The target was a nucleotidyltransferase domain-containing protein from Bacillales.

Target sequence: MQAVLLFGSRAHGDFNNLSDIDLAIKAPRISDKDWLLVTEQIENELDTLLKIDLVLYEQVSEELQRQINQCYQVLYSETSL

Starting nanobody, numbered sequentially along the chain: QVQLVESGGGLVRPGGSLRLSCAASGSISSSHTMGWYRQAPGKQRELVARITSDGEEEYADSVKGRFTISRDNAKNAVYLQMNSLKPEDTAVYYCNAIVGKFRVRRYWGQGTQVTVSS

Here is the predicted structure of the unmutated complex.
């Protein structure tokens, strides 16, 4: 897993307490099996009732990728140190 | 997209049993966590039980030994067998599922009422 990005309304600053939590995961070589395990871990550990939208960045549409690239916050990056 | 429909709630005497069912429409990948939460009047919604895609089960301490979660991946369904019911188990019970392939979301059912009363 290379990076975790916050996107959507919470990244834009136009959100409220009920807004979805939108996370994009950059993991270009992740297997389908490992992606499943990662999503289960994130959903189970966050312990929130809010809607969580987890996106595998490399596998979603180019349009969604462009939207994410336009406005995001880095929550984790393998290369940030 | 995905709809979760609970059934099996009702009124039961203390010590009785109920079996809750949750059926999912659409492609619930059998590969994600499904579970049950409950909310009593004036309280926060709390986890009751969940079962992962590999069949790992987790229960709230208050229900261990009395409740059993199970899933049928072929039917996209999750079940909660509730035995030895107590008045404290009175709540609306909500089904929960984590669904999707490359865009993964959590879904909630509408809830089913369970009332345990003399």
């Amino acid at each position: 897993m290379q990076a975790v990005l916050l996107f959507g309304s919470r990244a834009h600053g136009d959100f409220n307490n009920l807004s979805d939590i939108d996370l994009a995961i950059k993991a270009p070589r992740i297997s389908d099996k490992d992606w499943l395990l990662v999503t289960e871990q994130i959903e189970n550990e966050l312990d929130t009732l809010l809607k969580i939208d987890l996106v595998l960045y490399e596998q979603v549409s180019e349009e969604l990728q462009r939207q994410i690239n336009q406005c995001y916050q880095v929550l984790y990056s393998e290369t940030s140190l | 997209q995905v709809q979760l429909v609970e059934s099996g709630g009702g009124l039961v005497r203390p010590g009785g049993s109920l079996r809750l069912s949750c059926a999912a429409s659409g492609s619930i990948s059998s590969s994600h966590t499904m579970g049950w939460y409950r909310q009593a009047p004036g309280k926060q919604r709390e986890l009751v039980a969940r079962i992962t895609s590999d069949g790992e089960e987790e229960y709230a301490d208050s229900v261990k030994g009395r409740f059993t979660i199970s899933r049928d991946n072929a039917k996209n369904a999750v079940y909660l067998q509730m035995n030895s019911l107590k008045p404290e188990d009175t709540a609306v019970y909500y089904c929960n599922a984590i669904v999707g392939k490359f865009r993964v979301r959590r879904y909630w059912g509408q809830g089913t009422q369970v009332t345990v009363s003399s």

Every structure and outcome here reflects a prediction of the interface, and none was measured in a lab.

The first mutant changed the binder's histidine 32 to asparagine in CDR1 and phenylalanine 102 to tyrosine in CDR3. His32 had touched target Leu36, while Phe102 lay against target Leu56 and Gln59, pairing backbones with Leu56. Following these mutations, predicted binding was essentially unaltered, and the starting design remained the parent. Tyr102 added packing and a hydrogen bond with target Asp32, but Asn32 made no lasting contact, so the effects may have cancelled.

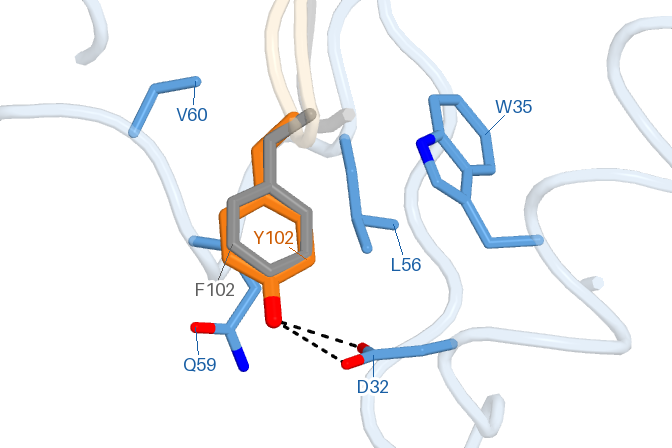
Phenylalanine 102 (gray, old) to tyrosine (orange, new), with target Asp32, Trp35, Leu56 and Gln59 in blue. Each close-up shows one of several predicted models, with close polar atoms joined by dashes; the text follows the consensus of the predictions, so the two can differ.

Arginine 106 to isoleucine replaced a CDR3 residue that formed a salt bridge with target Glu43. This was a probable improvement, and the mutant became the parent. Ile106 nestled against target Glu43 and Ile52 and hydrogen-bonded to Ile52, backbone to backbone. Binder Tyr37 gained hydrogen bonds to target Glu43 and Asn44, although binder Arg105 let go of target Asp53. Isoleucine favors an extended backbone, which plausibly helped CDR3 pair with the target's strand.

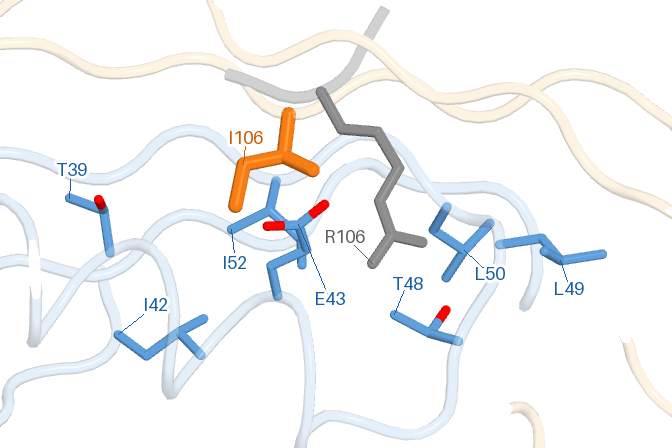
Arginine 106 to isoleucine, near target Glu43 and Ile52.

Arginine 103 to asparagine shortened a CDR3 side chain that made a salt bridge to target Asp53 and lay across Val55 and Leu64. The mutant showed a large loss of predicted affinity. It could not be placed reliably on the target, perhaps because asparagine was too short to reach those partners.

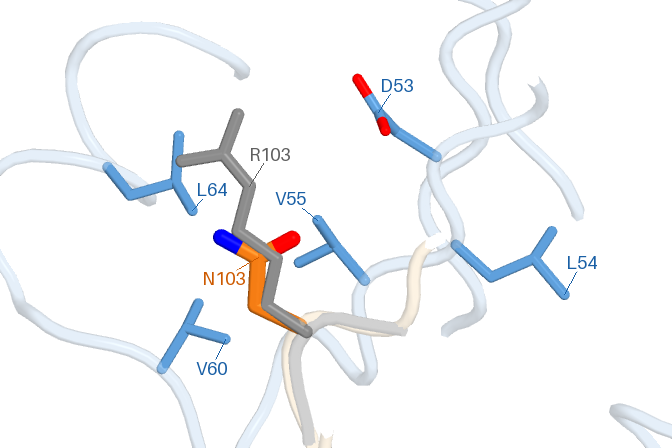
Arginine 103 to asparagine, near target Asp53, Val55 and Leu64.

One mutant combined arginine 50 to threonine in CDR2, phenylalanine 102 to tryptophan and isoleucine 106 to aspartate. Arg50 had formed salt bridges with target Glu40 and Glu43, while Phe102 and Ile106 held the target strand at Leu56 and Ile52. The computed outcome for engagement was a heavy loss, with no dependable binding arrangement. Removing a positive charge and adding a negative one near the glutamates was a likely cause, though tryptophan's bulk could also have contributed.

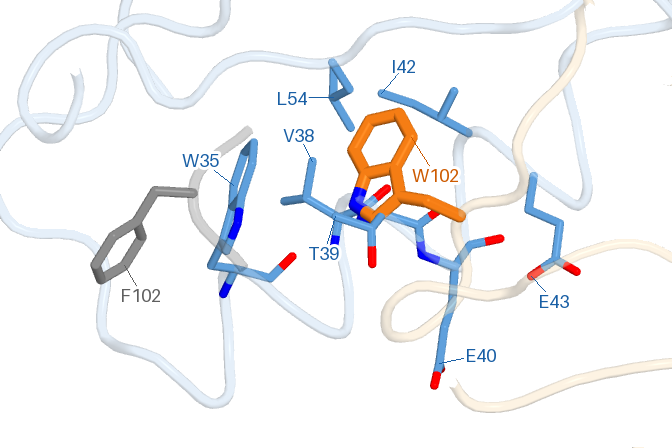
Phenylalanine 102 to tryptophan, with the mutant laid onto the parent's pose and target Trp35, Thr39, Glu43 and Leu54 drawn.

Phenylalanine 102 to proline came with valine 104 to threonine. The old residues paired backbones with target Leu56 and Leu54, respectively, and Val104 also touched target Thr39. What the pair did, basically, was sharply reduce predicted binding. No convincing complex emerged. Proline lacks the amide hydrogen used in strand pairing and threonine adds polarity, so either could have unsettled CDR3.

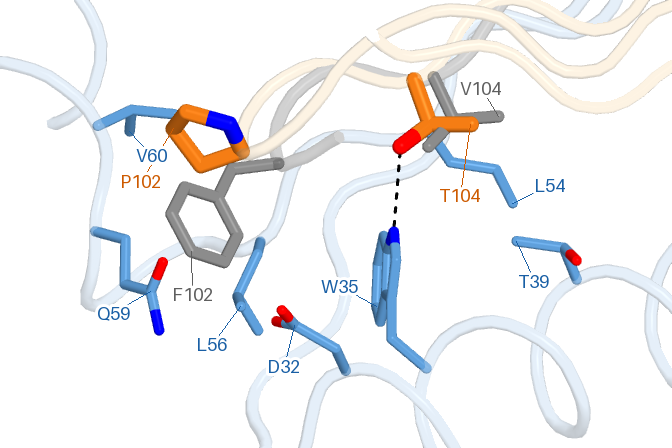
Phenylalanine 102 to proline and valine 104 to threonine, near target Thr39, Leu54 and Leu56.

Arginine 50 to lysine and phenylalanine 102 to tyrosine altered the residues facing target Glu40 and Glu43 and target Leu56 and Gln59, respectively. Following these mutations, modelled binding was enhanced, and both were carried forward. Lys50 kept only the Glu40 salt bridge. Tyr102 retained the old contacts, added packing against target Asp32 and Trp35, and hydrogen-bonded to Asp32. Its hydroxyl offered an attractive explanation, but neither mutation was tested alone.

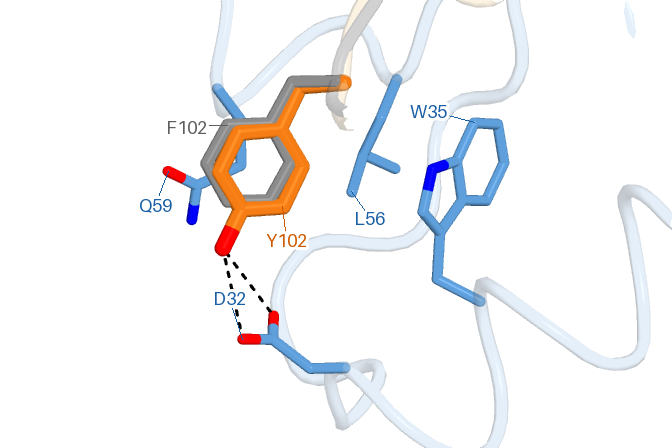
Phenylalanine 102 to tyrosine, among target Asp32, Trp35, Leu56 and Gln59.

Next came histidine 32 to asparagine, with isoleucine 98 to asparagine and arginine 103 to histidine in CDR3. His32 had no regular partner by then, Ile98 touched target Glu43, and Arg103 engaged target Asp53, Val55 and Leu64. The trio was a probable improvement and became the parent. Asn98 hydrogen-bonded to Glu43, while binder Tyr37 lost its bond there. His103 hydrogen-bonded to Asp53 and touched Val55, and Asn32 stayed unengaged. Binder Arg105 also no longer held its charge close to that of target Lys51. Better polar matching and less repulsion may have helped together.

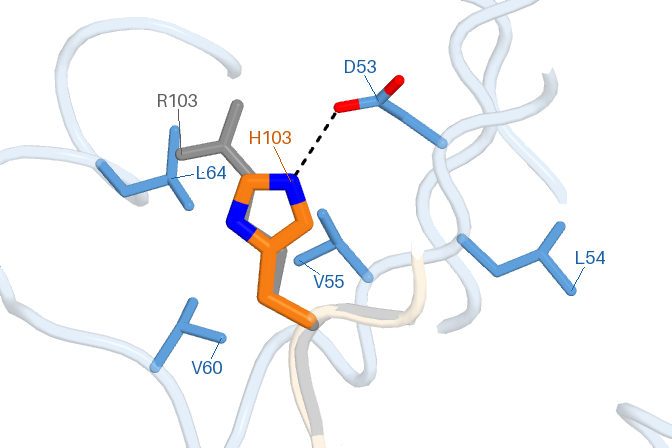
Arginine 103 to histidine, near target Asp53, Val55 and Leu64.

Threonine 52 to serine trimmed a CDR2 residue with no persistent target contact. The predicted outcome was a large loss of engagement. Ser52 had no partner either, so the contacts did not explain it. The missing methyl group may have supported the binder's own shape.

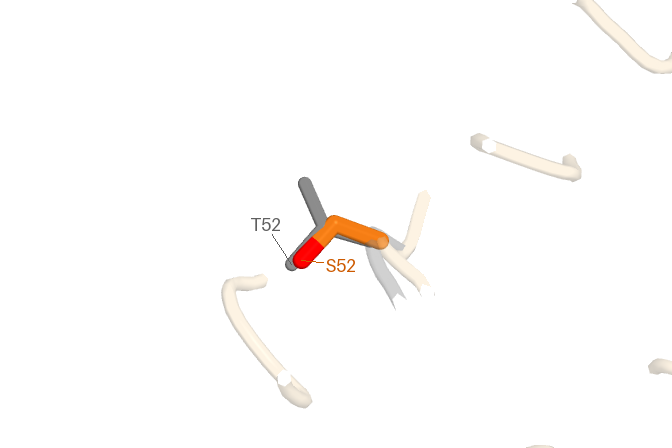
Threonine 52 to serine, with the parent laid onto the new pose and no target residue nearby.

Glutamate 58 to threonine removed a charge from another CDR2 position off the interface. Basically, this left expected binding as it was, and the parent stayed. Thr58 found no partner, and a new touch between binder Tyr37 and target Asn44 apparently mattered little.

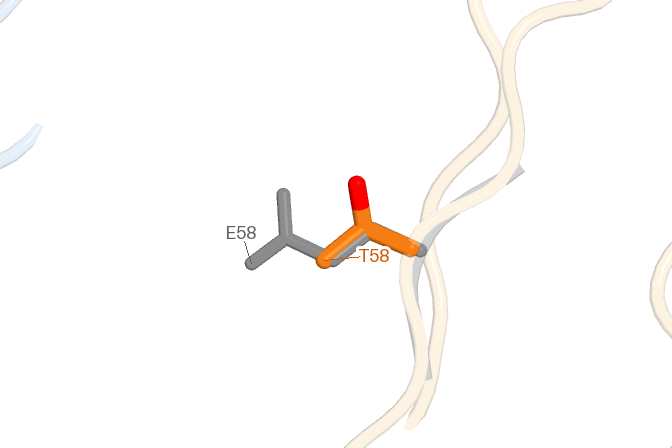
Glutamate 58 to threonine, with no target residue close enough to draw.

Arginine 105 to lysine and tyrosine 107 to aspartate changed CDR3 residues that both rested against target Lys51. Following these mutations, predicted binding was reduced. Asp107 formed a salt bridge with Lys51, while Lys105 only grazed target Ile52 and Asp53. The new charge pair may not have repaid the packing offered by the larger side chains.

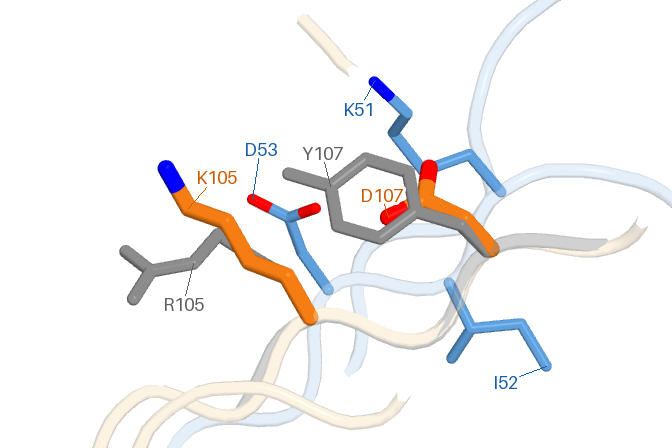
Arginine 105 to lysine and tyrosine 107 to aspartate, beside target Lys51, Ile52 and Asp53.

Glutamate 57 to threonine, at a CDR2 position without a stable target partner, was a probable wash and was not kept. Thr57 also stayed clear of the target, suggesting that this charge contributed little.

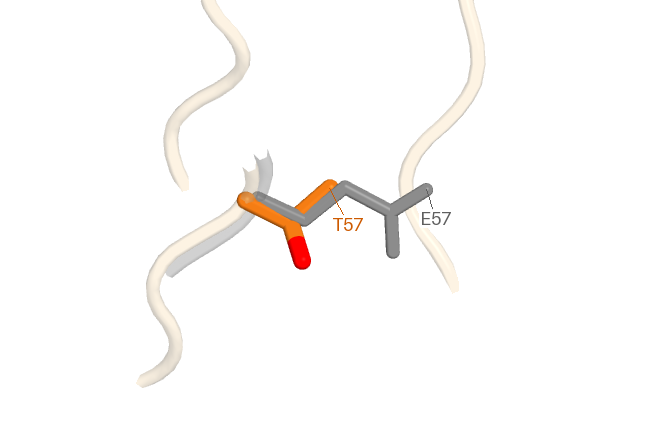
Glutamate 57 to threonine, with no target residue nearby.

Tyrosine 102 to phenylalanine was paired with isoleucine 106 to methionine. Tyr102 had hydrogen-bonded to target Asp32, and Ile106 had sat against target Glu43 and Ile52. The mutant's predicted affinity fell steeply, and its position on the target became uncertain. Earlier parents had tolerated phenylalanine, which cast suspicion on the flexible methionine, but the lost hydroxyl could also have mattered in this parent.

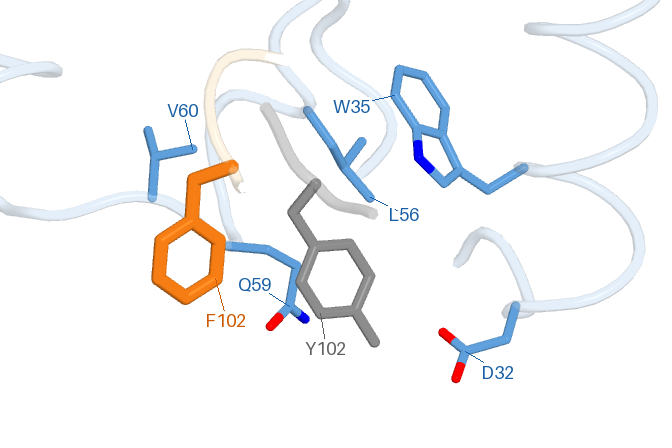
Tyrosine 102 to phenylalanine, with the mutant laid onto the parent's pose near target Asp32, Trp35 and Leu56.

Tyrosine 102 to tryptophan enlarged the ring lying among target Asp32, Trp35, Leu56 and Gln59. The outcome for modelled engagement was a severe loss. Trp102 held no lasting contact, and binder His103 and Arg105 lost interactions with target Asp53 and Lys51. The larger ring probably did not fit and displaced the binder.

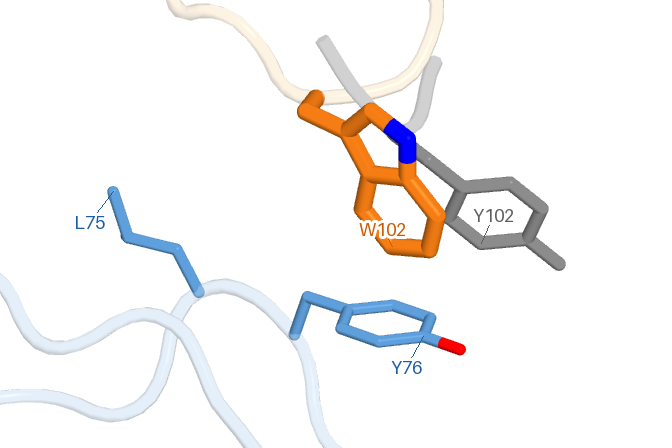
Tyrosine 102 to tryptophan, with the parent laid onto the new pose near target Leu75 and Tyr76.

Asparagine 98 to histidine and isoleucine 106 to leucine both changed residues touching target Glu43. What they did, basically, was leave predicted binding unchanged, so neither was kept. His98 hydrogen-bonded to target Thr39 as well as Glu43, and Leu106 preserved the packing and the backbone pairing with target Ile52. Both seemed adequate substitutes, though the added contacts brought no clear benefit.

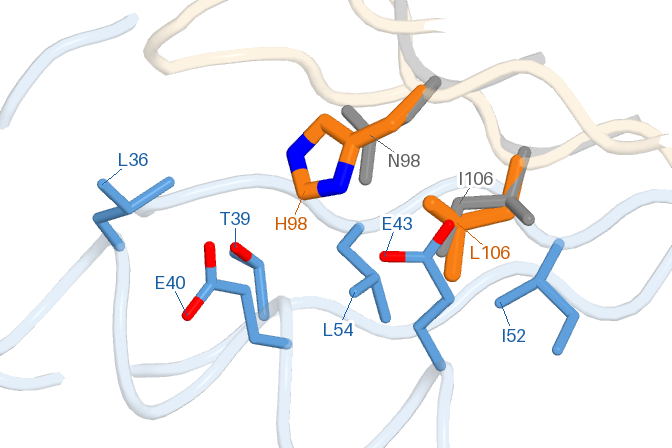
Isoleucine 106 to leucine and asparagine 98 to histidine, near target Thr39, Glu43 and Ile52.

Isoleucine 28 to valine and serine 31 to isoleucine, both in CDR1, accompanied glutamate 57 to threonine. None of the old residues consistently touched the target. Following these mutations, computed binding was reduced. The replacements made no lasting contacts, yet binder Lys50 lost its salt bridge to target Glu40, and binder Asn98 its packing against target Glu43. Since Thr57 alone had been neutral, an indirect effect from CDR1 seemed likely.

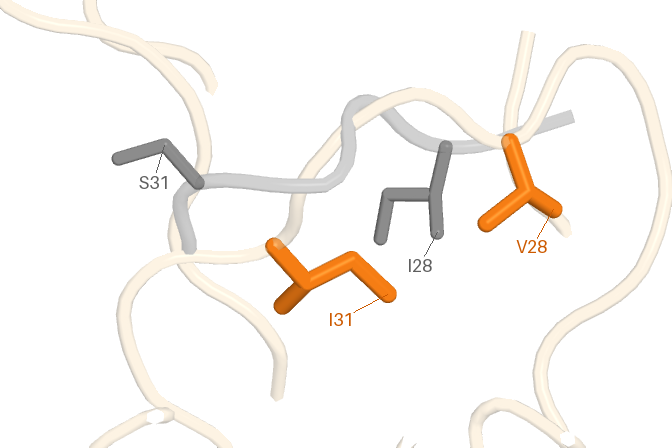
Isoleucine 28 to valine and serine 31 to isoleucine, with no target residue nearby.

Valine 104 to alanine shrank a CDR3 residue whose steady contact was a backbone pairing with target Leu54. This was a probable impairment, and a large one, leaving no reliable placement. Alanine can make the same backbone bonds, so valine's branched side chain presumably helped hold the strand in shape or shield it from water.

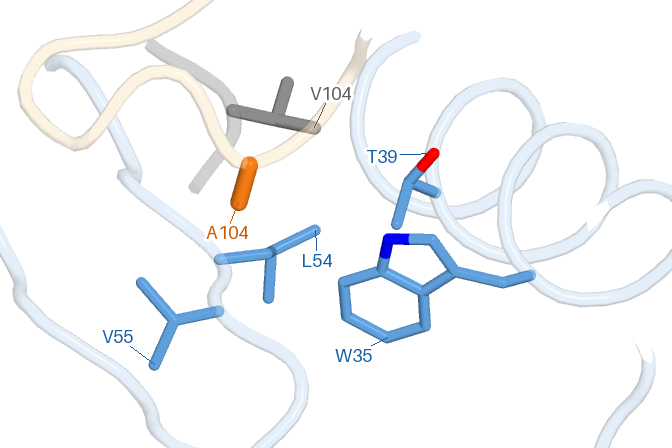
Valine 104 to alanine, near target Trp35, Thr39 and Leu54.

Isoleucine 28 to valine and serine 31 to isoleucine returned, now with glutamate 56 to aspartate in CDR2, all at positions without regular target contact. The mutant lost predicted affinity. The new residues stayed unengaged, and the same Lys50 and Asn98 contacts disappeared, although binder Tyr37 regained its bond to target Glu43. The repeated pattern again pointed toward the CDR1 pair.

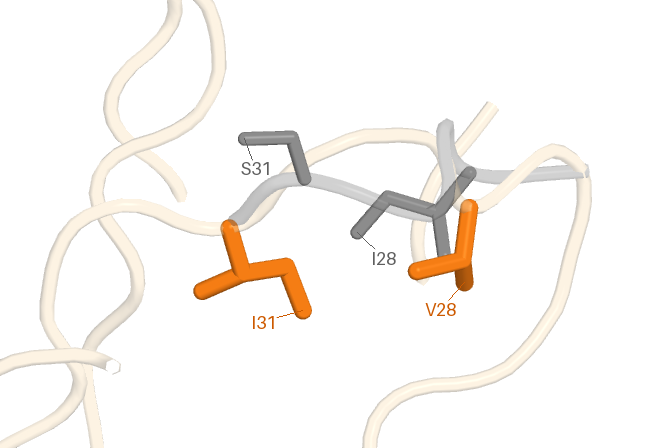
Isoleucine 28 to valine and serine 31 to isoleucine, with no target residue close enough to draw.

Glutamate 56 to aspartate was then made alone, shortening that noncontacting side chain. The predicted outcome was no real change, and the parent stayed. Asp56 remained off the interface, while binder Gln1 gained a hydrogen bond to target Lys51. This strengthened the case against the CDR1 pair without separating its members.

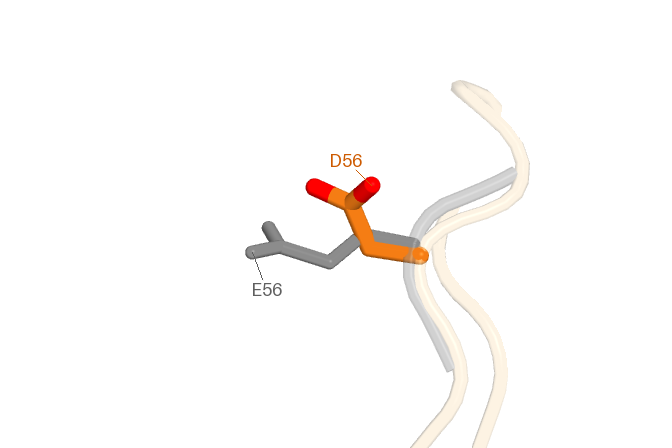
Glutamate 56 to aspartate, with no target residue nearby.

The best design overall carried Asn32, Lys50, Asn98, Tyr102, His103 and Ile106. It had a confidently modelled interface and was predicted to bind far better than the starting nanobody.

Final sequence: QVQLVESGGGLVRPGGSLRLSCAASGSISSSNTMGWYRQAPGKQRELVAKITSDGEEEYADSVKGRFTISRDNAKNAVYLQMNSLKPEDTAVYYCNANVGKYHVRIYWGQGTQVTVSS

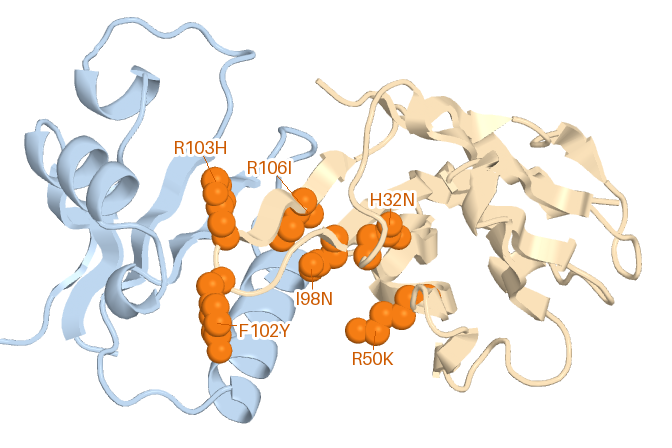
The final complex, with the target pale blue, the binder pale orange and the changed side chains as orange spheres.

The predictions favored a binder whose CDR3 ran along the target strand, with positions 102, 104 and 106 pairing backbones with target Leu56, Leu54 and Ile52. The preferred side chains were tyrosine at 102, within reach of target Asp32, valine at 104, and a branched hydrophobe such as isoleucine or leucine at 106. Between and beside them, histidine or arginine at 103 spanned target Asp53 and Val55, and binder Arg105 and Tyr107 lay against target Lys51.

Around that strand, the favored designs met target Glu40 with a positive residue at 50 and target Glu43 with hydrogen-bond donors at 96 and 98, while framework Tyr94 and Trp108 covered target Leu49. The predictions argued against tryptophan at 102, asparagine at 103 and alanine at 104 and, less conclusively because they came in combinations, against proline at 102 and aspartate or methionine at 106. They also favored leaving binder Thr52 and the Ile28 and Ser31 pair alone, even though none steadily touched the target.